A nanobody against a Streptomyces helix-turn-helix regulator: side-chain changes at a mixed-charge surface

The surface covered here belongs to a helix-turn-helix transcriptional regulator from Streptomyces, a member of a large class of DNA-binding proteins. It is a mixed surface: acidic residues, arginines, glutamines and two aromatic rings lie close together on helices and loops. The binder is a nanobody, a single antibody domain that reaches its target mainly through three loops, CDR1, CDR2 and CDR3. Structures and binding effects alike were computed, not measured, so each effect below is a prediction. Both chains are numbered sequentially, not by an antibody scheme.

Target sequence: MRNLRVRLPQQDDADPEREMSYDIAQQVFEERTALGLTQGELAERSGTKQPAISGIESAKKLPTLGLLLRIAAALDRRLVIRFEKIKDSE
Starting nanobody sequence: EVKLVESGGGLVQPGGSLRLSCAASGSISSLRVMGWYRQTPGKQRDLVADILFSGVTIYGDSVKGRFTISRDNTKNTVYLQMNSLKPEDTAVYYCYGREIFSERYWGQGTQVTVSS

Predicted structure:
Amino acid sequence: MRNLRVRLPQQDDADPEREMSYDIAQQVFEERTALGLTQGELAERSGTKQPAISGIESAKKLPTLGLLLRIAAALDRRLVIRFEKIKDSE
Amino acid sequence: EVKLVESGGGLVQPGGSLRLSCAASGSISSLRVMGWYRQTPGKQRDLVADILFSGVTIYGDSVKGRFTISRDNTKNTVYLQMNSLKPEDTAVYYCYGREIFSERYWGQGTQVTVSS
């Protein structure tokens, strides 16, 4: 089973929250489209509404952890969250 | 090894337009995030625009409405159409790309100079 991953900000990210939203958005988009689901169908499976999925996939907002867990389950994925040591840049 | 090559920079008068291109080579698949940053001497790089593999675009405040980012996922290439150029747009423009949870790849930069 492949993991739906959320990366916490690293030292070399220009805007950590924005980069995190990009990573979530891309993973949700790719997993959803790979399953042939519409945003509305994913929303229904996740116990939410289509605008919430659209907002996530457009990188406009970060979901709550609870919603992200349900989205991961609806995509047949395990959610993995890690705290990693920040490295010096370069 | 991923390599990014910018083109399209140059000298232009205020109010003019330029189109930048950046092709990524050496990637097995399209980079998930691509974009443009710019830097003036002595300052940090500032976001100009980002574009996701899905087609989602994000712009820096100072260029919104004047610049348009687009990409060709089959060619792993990103474009920046710069309209209504101002002297304050003068900078080195860097192409940037990355995968999910990956290091950023940077191009060598291309100079854009807007002056009368």

On the target, the helical residues Arg18, Glu19, Tyr22, Asp23, Gln26, Phe29 and Glu30 formed the middle of the site. Loop residues Arg5, Arg7, Asp12 and Asp13 lay to one side, with Ser58 at another edge. Each trial below altered the best design so far, called the incumbent; the starting nanobody was the first.

Trial 1 made two changes in CDR2, L52Y/S54Y. With these in place, binding to the target was predicted to be far weaker than for the incumbent, which stayed as it was. The binder's Leu52 had rested against target Tyr22, while Ser54 had touched Phe29 and hydrogen-bonded to Gln26 through its backbone. Neither new tyrosine could be placed with confidence. Tyrosine is larger than either residue it replaced, so crowding may have been the trouble.

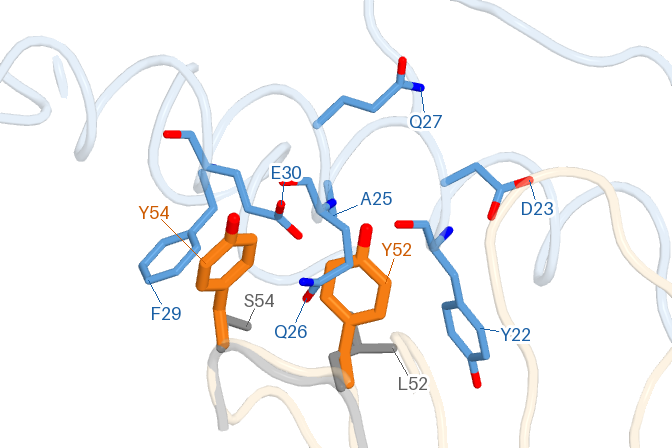
L52Y/S54Y laid onto the earlier design's pose, near target residues Tyr22, Gln26 and Phe29, with the old side chains in gray, the new ones in orange and the target's residues in blue. Only one of the repeated predictions is pictured each time, with dashes for its possible hydrogen bonds; the text counts only contacts that most of the models share.

Trial 2 made one change in CDR2, V56W. As long as it was included, the binder was predicted to underperform the incumbent by a wide margin, and valine was retained. Val56 had lain against target Ser58, and the model gave no reliable position for Trp56. A likely reason is size: a small side chain had given way to the bulkiest one available.

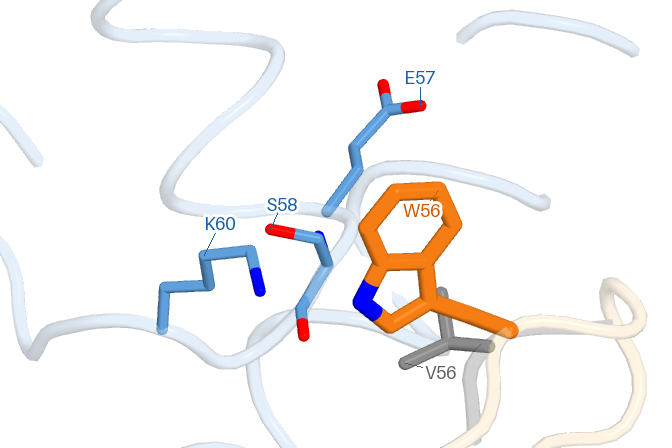
V56W near target residues Glu57, Ser58 and Lys60.

Trial 3 changed one arginine in CDR1 and one in CDR3, R32N/R98Y. What happened to predicted binding was that it went down, and both arginines were retained. Arg32 had formed a salt bridge with target Glu30 and rested on Gln26. Arg98 had bridged Glu19 and Asp23, despite having the like-charged Arg7 nearby. Neither replacement was placed reliably. Both were uncharged, so the loss of positive charge beside acidic residues probably hurt, though the two shares cannot be separated.

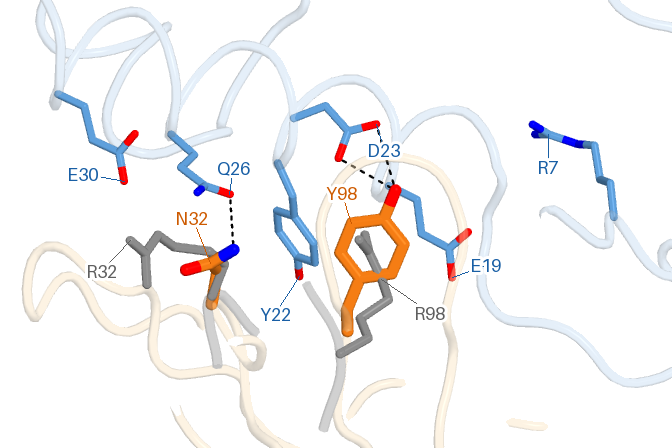
R32N/R98Y near target residues Glu19, Asp23, Gln26 and Glu30.

Trial 4 made one change in CDR2, L52N. Assessed with it, the binder was predicted to underperform the incumbent by far, and leucine stayed. Leu52 had offered a greasy side chain to target Tyr22, whereas Asn52 had no dependable modelled position. Polar asparagine was probably a poor substitute against that aromatic ring.

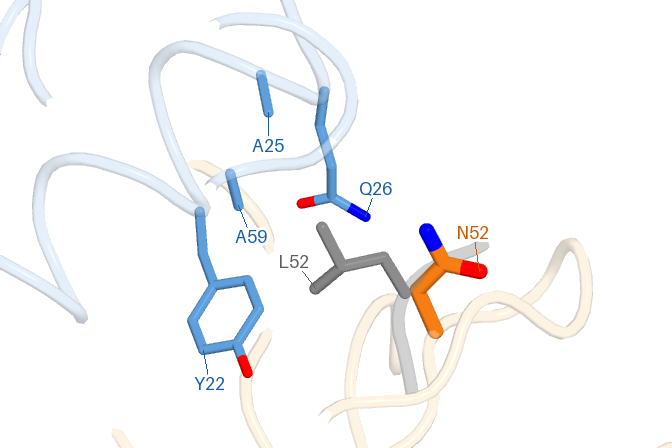
L52N near target residues Tyr22, Ala25 and Gln26.

Trial 5 made two changes in CDR2 and one in CDR3, V56A/I58L/F101Y. In this model, they appeared to leave the binder worse at binding the target, and none was kept. Ala56 still met target Ser58, and Leu58 still met Tyr22. Tyr101 lost Phe101's contact with Val6 but stayed against Arg5 and Arg7, reached Asp23, and added hydrogen bonds to the backbone of Arg5 and to Gln27. Elsewhere, the binder's Tyr96 lost a hydrogen bond to Glu19, and Arg104 lost one to the backbone of Asp12. Those losses may have outweighed the gains, but the three changes came together.

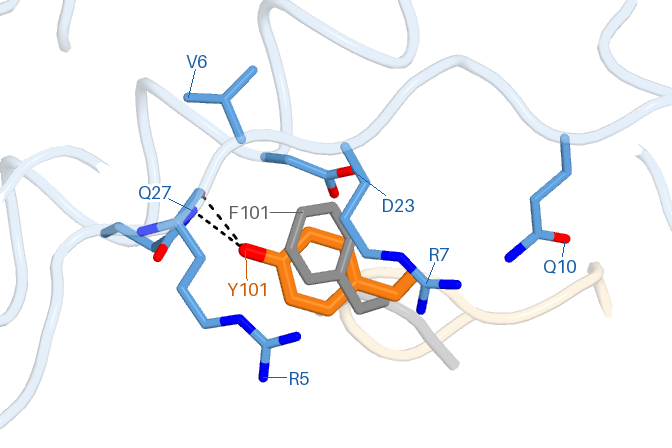
F101Y near target residues Arg5, Arg7, Asp23 and Gln27.

Trial 6 made one change in CDR3, R104S. With it in place, binding was predicted to be weaker than for the incumbent, so arginine stayed. Arg104 had formed a salt bridge with target Asp13 and a hydrogen bond to the backbone of Asp12. Ser104 hydrogen-bonded to Arg7 instead. Serine carries no charge, and giving up the attraction to this acidic loop probably cost more than the new bond returned.

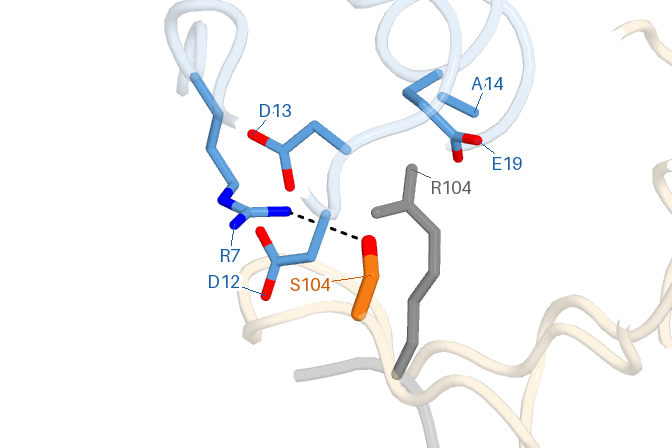
R104S near target residues Arg7, Asp12 and Asp13.

Trial 7 made three changes in a row along CDR2 and its edge, D50P/L52F/F53R. As long as they were included, the binder was predicted to fall far short of the incumbent, which was left unaltered. Asp50 had hydrogen-bonded to target Tyr22, Leu52 had lain against the same ring, and Phe53 had only grazed Gln26. None of the three new residues was modelled with confidence. Proline's side chain cannot form a hydrogen bond, which may be part of the reason, but no single change can be blamed.

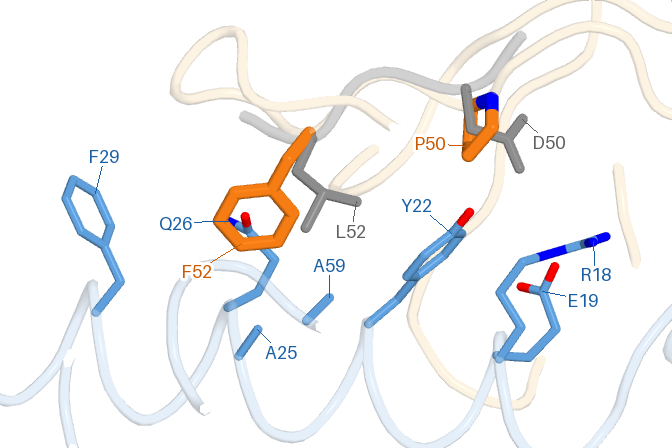
D50P/L52F laid onto the earlier design's pose, near target residues Glu19, Tyr22 and Gln26.

Trial 8 made one change in CDR1 and one in CDR2, R32N/I58R. What happened to predicted binding was that it fell, and the incumbent stood. Arg32 had bridged target Glu30, and Ile58 had made a greasy contact with Tyr22. The positions of both replacements were uncertain. The pair removed a charge that had an acidic partner and put another where a greasy residue had served, a plausible though unseparated cause.

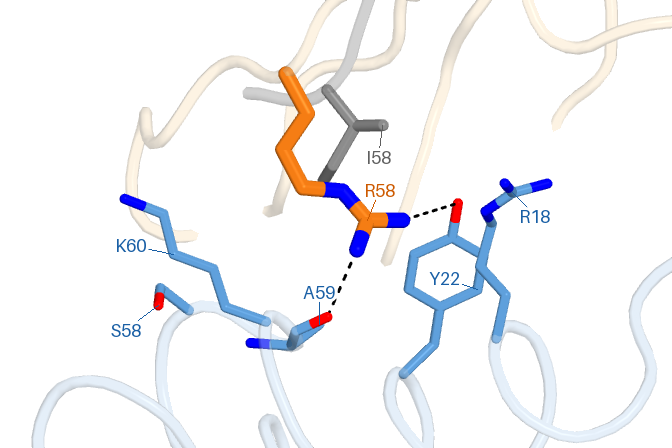
I58R near target residues Arg18, Tyr22 and Lys60.

Trial 9 made two changes in CDR2 and one in CDR3, L52E/V56P/I100V. Assessed with all three, the binder was predicted to underperform the incumbent, and none was adopted. Leu52 had met target Tyr22, Val56 had met Ser58, and Ile100 had covered Asp23, Gln26 and Gln27. The model was unsure of all three replacements. Charged Glu52 in place of a greasy residue may have contributed, but the changes were not tested apart.

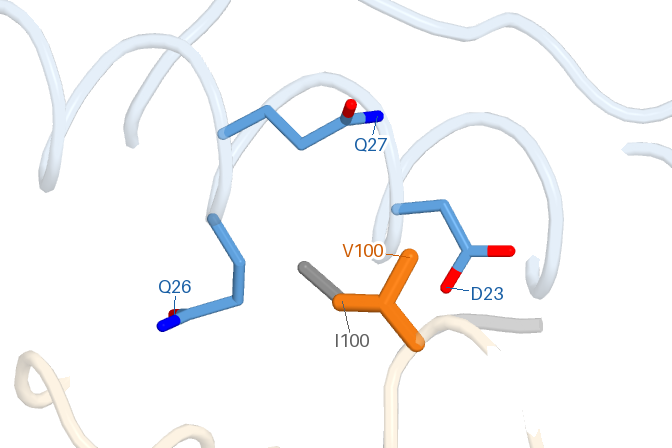
I100V laid onto the earlier design's pose, near target residues Asp23, Gln26 and Gln27.

Trial 10 made one change in CDR3, I100T. In this model, it appeared to leave the binder worse at binding the target, and isoleucine stayed. Ile100 had spread across target Asp23, Gln26 and Gln27, while Thr100 touched only Asp23. Ser54's backbone hydrogen bond to Gln26 also disappeared. Threonine is smaller and more polar, which probably explains the reduced cover.

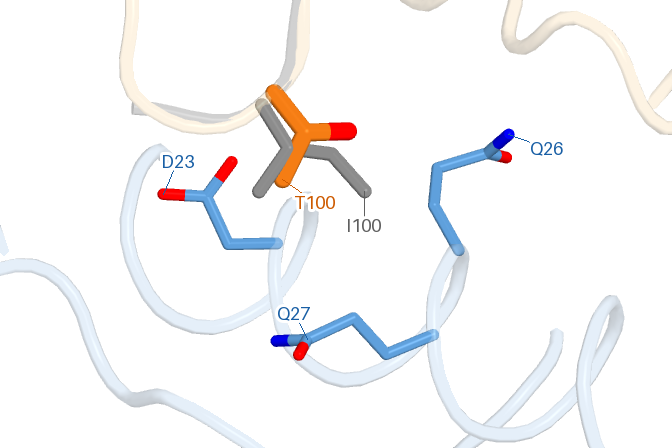
I100T near target residues Asp23, Gln26 and Gln27.

Trial 11 made one change in CDR2, F53Q. With it in place, binding was predicted to be stronger than for the incumbent, so Gln53 was carried forward. The contacts do not explain this well. Phe53 had only brushed target Gln26, and Gln53 brushed Gln26 and Glu30. Meanwhile Tyr96 lost its hydrogen bond to Glu19, and Arg104 came near the like-charged Arg18. A polar side chain may simply suit these polar neighbors better than an aromatic one.

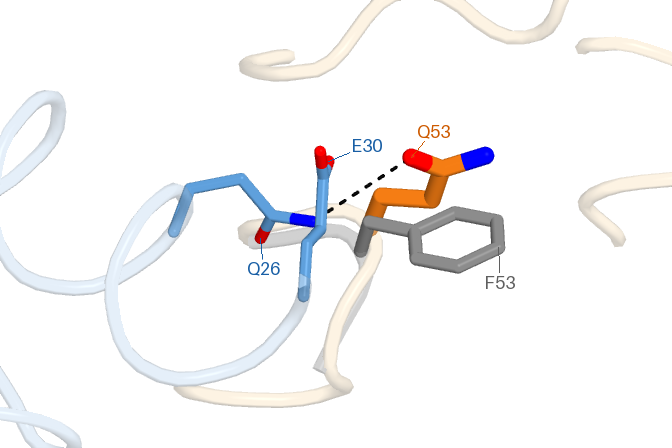
F53Q near target residues Gln26 and Glu30.

Trial 12 made two changes in CDR3, S102K/R104K. As long as both were included, the binder was predicted to outbind the incumbent, and both were carried forward. Ser102 had skimmed target Arg7 and Gln10; Lys102 formed a hydrogen bond to Arg7 through its backbone. Arg104 had bridged Glu19 while sitting near Arg18, and Lys104 kept the bridge without that like-charge approach. This relief may have helped, but the two changes were not separated.

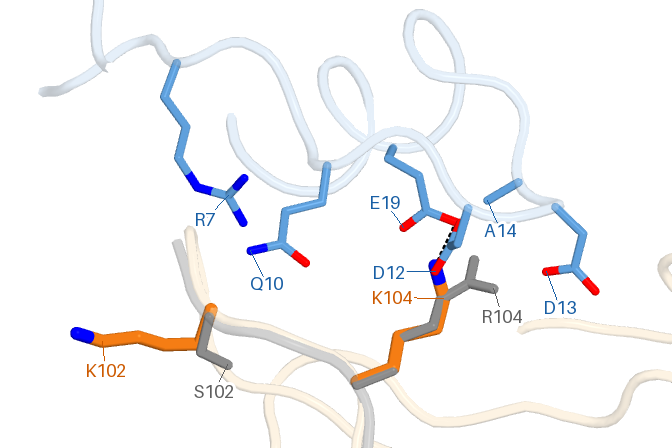
S102K/R104K near target residues Arg7, Asp12, Asp13 and Glu19.

Trial 13 made one change in CDR1 and one in CDR2, R32K/V56L. What happened to predicted binding was that it went down, and neither change was kept. Lys32 preserved the salt bridge with target Glu30 and the contact with Gln26, and Leu56 still met Ser58. Elsewhere, some contacts with Asp12 and Gln26 appeared while others with Arg18 were lost. These mixed shifts do not account for the result.

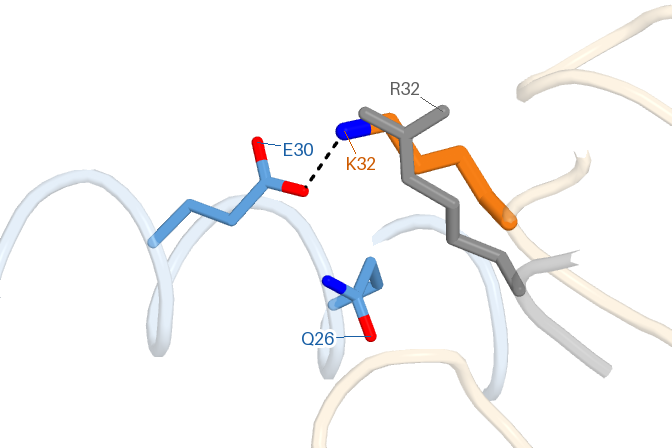
R32K near target residues Gln26 and Glu30.

Trial 14 made three neighboring changes in CDR3, I100L/F101D/K102S. Assessed with all three, the binder was predicted to outperform the incumbent, and all were carried forward. Leu100 covered the same target residues as Ile100: Asp23, Gln26 and Gln27. Phe101 had lain against Arg5, Val6, Arg7 and Gln27. Asp101 instead formed a salt bridge with Arg82, a hydrogen bond to the backbone of Leu8, and one from its own backbone to Asp23, while still touching Arg7. Ser102, the starting residue restored, kept the backbone hydrogen bond to Arg7. A negative charge among arginines is the likeliest benefit, though the trial did not isolate it.

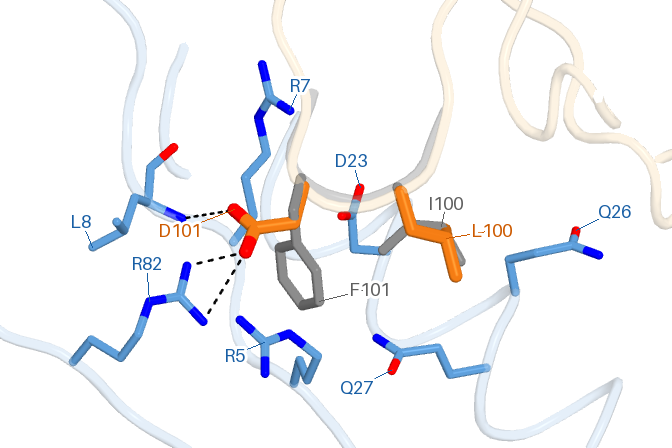
I100L/F101D near target residues Arg7, Leu8, Asp23 and Arg82.

Trial 15 made one change in CDR2, L52I. In this model, it appeared to leave the binder far worse at binding the target, and leucine was retained. Ile52 still met target Tyr22 and added Gln26, while Asp50 gained a salt bridge with Arg18. The contacts therefore give no reason for the loss. Leucine and isoleucine match in size and greasiness and differ only in branching, so shape may matter here.

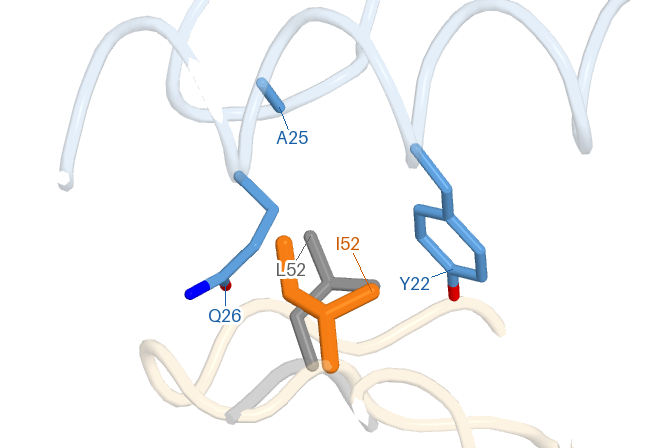
L52I near target residues Tyr22, Ala25 and Gln26.

Trial 16 made one change in CDR2 and one in CDR3, S54A/S102R. With both in place, binding was predicted to be far weaker than for the incumbent, and neither was kept. Ser54 had hydrogen-bonded to target Gln26 through both backbone and side chain and had touched Phe29; Ser102's backbone had bonded to Arg7. Neither new residue had a trustworthy position. Alanine's side chain cannot hydrogen-bond, a possible part of the cause.

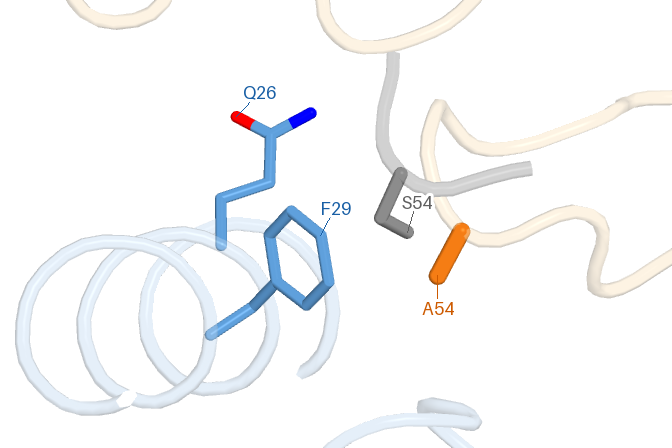
S54A near target residues Gln26 and Phe29.

Trial 17 made two changes in CDR2, L52H/S54R. As long as they were included, the binder was predicted to trail the incumbent by a wide margin, and both were dropped. Leu52's contact with target Tyr22 and Ser54's bonds to Gln26 were replaced by side chains the model could not place securely. A polar ring for a greasy chain, and a long charged chain for a small one, probably fitted poorly, but their effects remain joined.

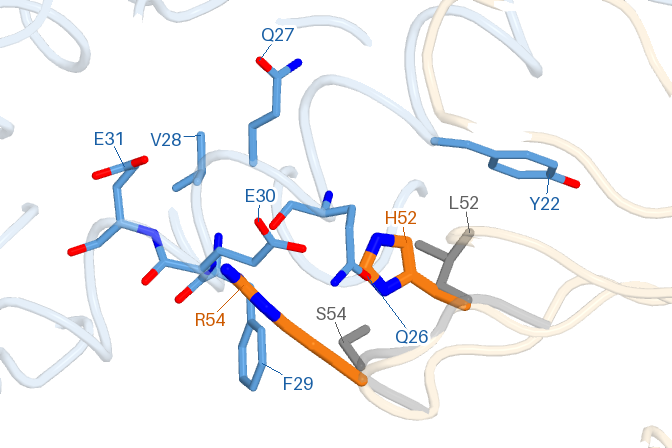
L52H/S54R laid onto the earlier design's pose, near target residues Tyr22, Gln26, Phe29 and Glu30.

Trial 18 made one change in CDR2 and one in CDR3, Q53F/D101L. What happened to predicted binding was that it went down, and neither change was kept. Phe53, the starting residue, grazed target Gln26 and Glu30 just as Gln53 had. Leu101 touched Arg5, Arg7 and Asp23 but lost the salt bridge with Arg82 and the hydrogen bond to Leu8's backbone. Losing the negative charge near these arginines probably mattered, although Q53F may have contributed.

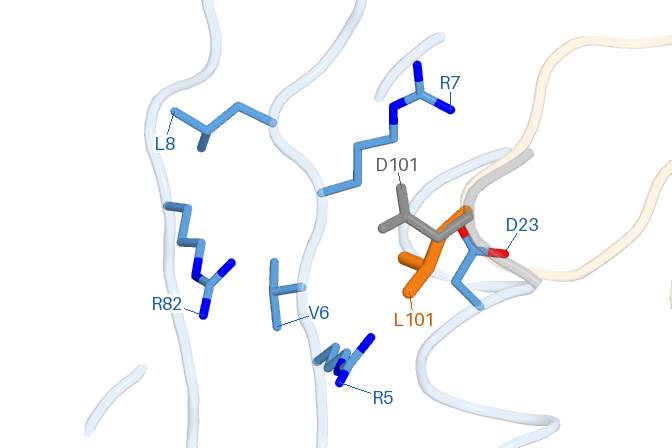
D101L near target residues Arg5, Arg7, Leu8 and Arg82.

Trial 19 made one change in CDR2 and two in CDR3, S54T/D101L/K104R. Assessed with all three, the binder was predicted to underperform the incumbent by far, and none was kept. Thr54 still met target Phe29 but lost both hydrogen bonds to Gln26, although Gln53 gained one there. Leu101 again lacked the bridge to Arg82, and Arg104 kept bridges to Asp12 and Glu19 but not Asp13. Fewer polar and charged links may explain the drop, without showing which change did most.

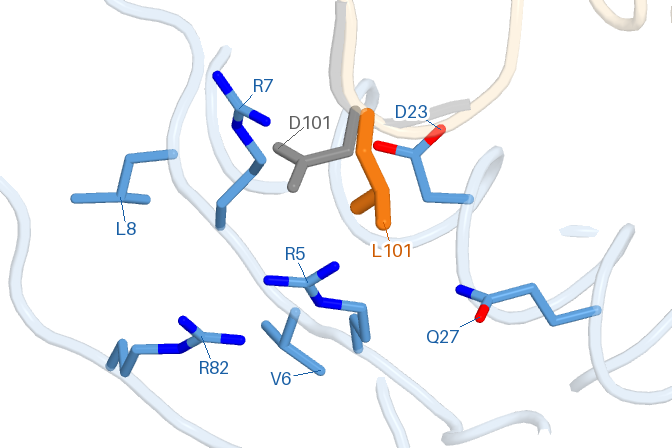
D101L near target residues Arg5, Arg7, Leu8 and Arg82.

The overall best was therefore the design from trial 14. It differs from the starting nanobody by F53Q/I100L/F101D/R104K, and its binding was predicted to be far better than the start's.

Final nanobody sequence: EVKLVESGGGLVQPGGSLRLSCAASGSISSLRVMGWYRQTPGKQRDLVADILQSGVTIYGDSVKGRFTISRDNTKNTVYLQMNSLKPEDTAVYYCYGRELDSEKYWGQGTQVTVSS

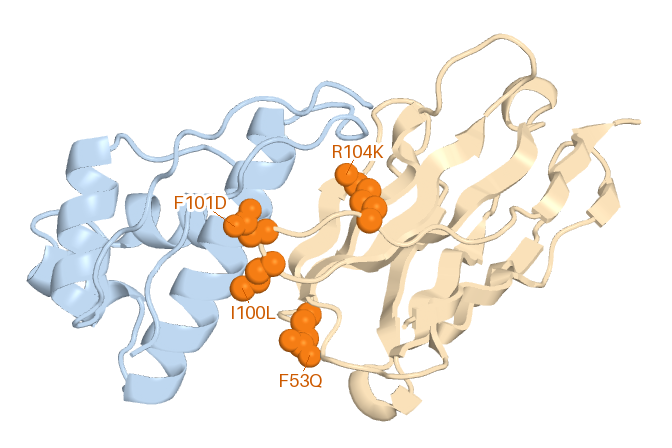
The whole final complex, with the target in pale blue, the binder in pale orange, and the side chains that differ from the start as orange spheres.

What this target wants from a binder, as far as the predictions go, is a greasy center ringed by matched charges. Against target Tyr22, they favored leucine at binder position 52: asparagine and isoleucine each failed badly alone, and every group that changed this residue also lost. Beside Ser58, they favored the modest valine at position 56 and spoke clearly against tryptophan. Over Asp23, Gln26 and Gln27, they favored a full-sized greasy side chain at position 100; threonine alone was worse, while leucine appeared in an improved group.

Charge should answer charge. The predictions favored a positive residue at position 104, facing Asp12, Asp13 and Glu19, since serine alone was worse; the preference for lysine over arginine is less certain. Aspartate at position 101 suited the surroundings of Arg7 and Arg82, and both groups that replaced it with leucine lost. Arginines at positions 32 and 98 faced Glu30 and the Glu19/Asp23 pair, and are best left alone, although they were changed only in groups.

Serine at position 54, near Gln26 and Phe29, also seems worth keeping: every group that altered it was far worse, but none tested it alone. At position 53, glutamine was favored over phenylalanine on its own, for reasons the contacts leave open. The things to avoid are bulk at position 56, polar replacements at position 52, and the loss of charges that already have opposite partners. Preserved contacts are no guarantee either, as isoleucine at position 52 showed.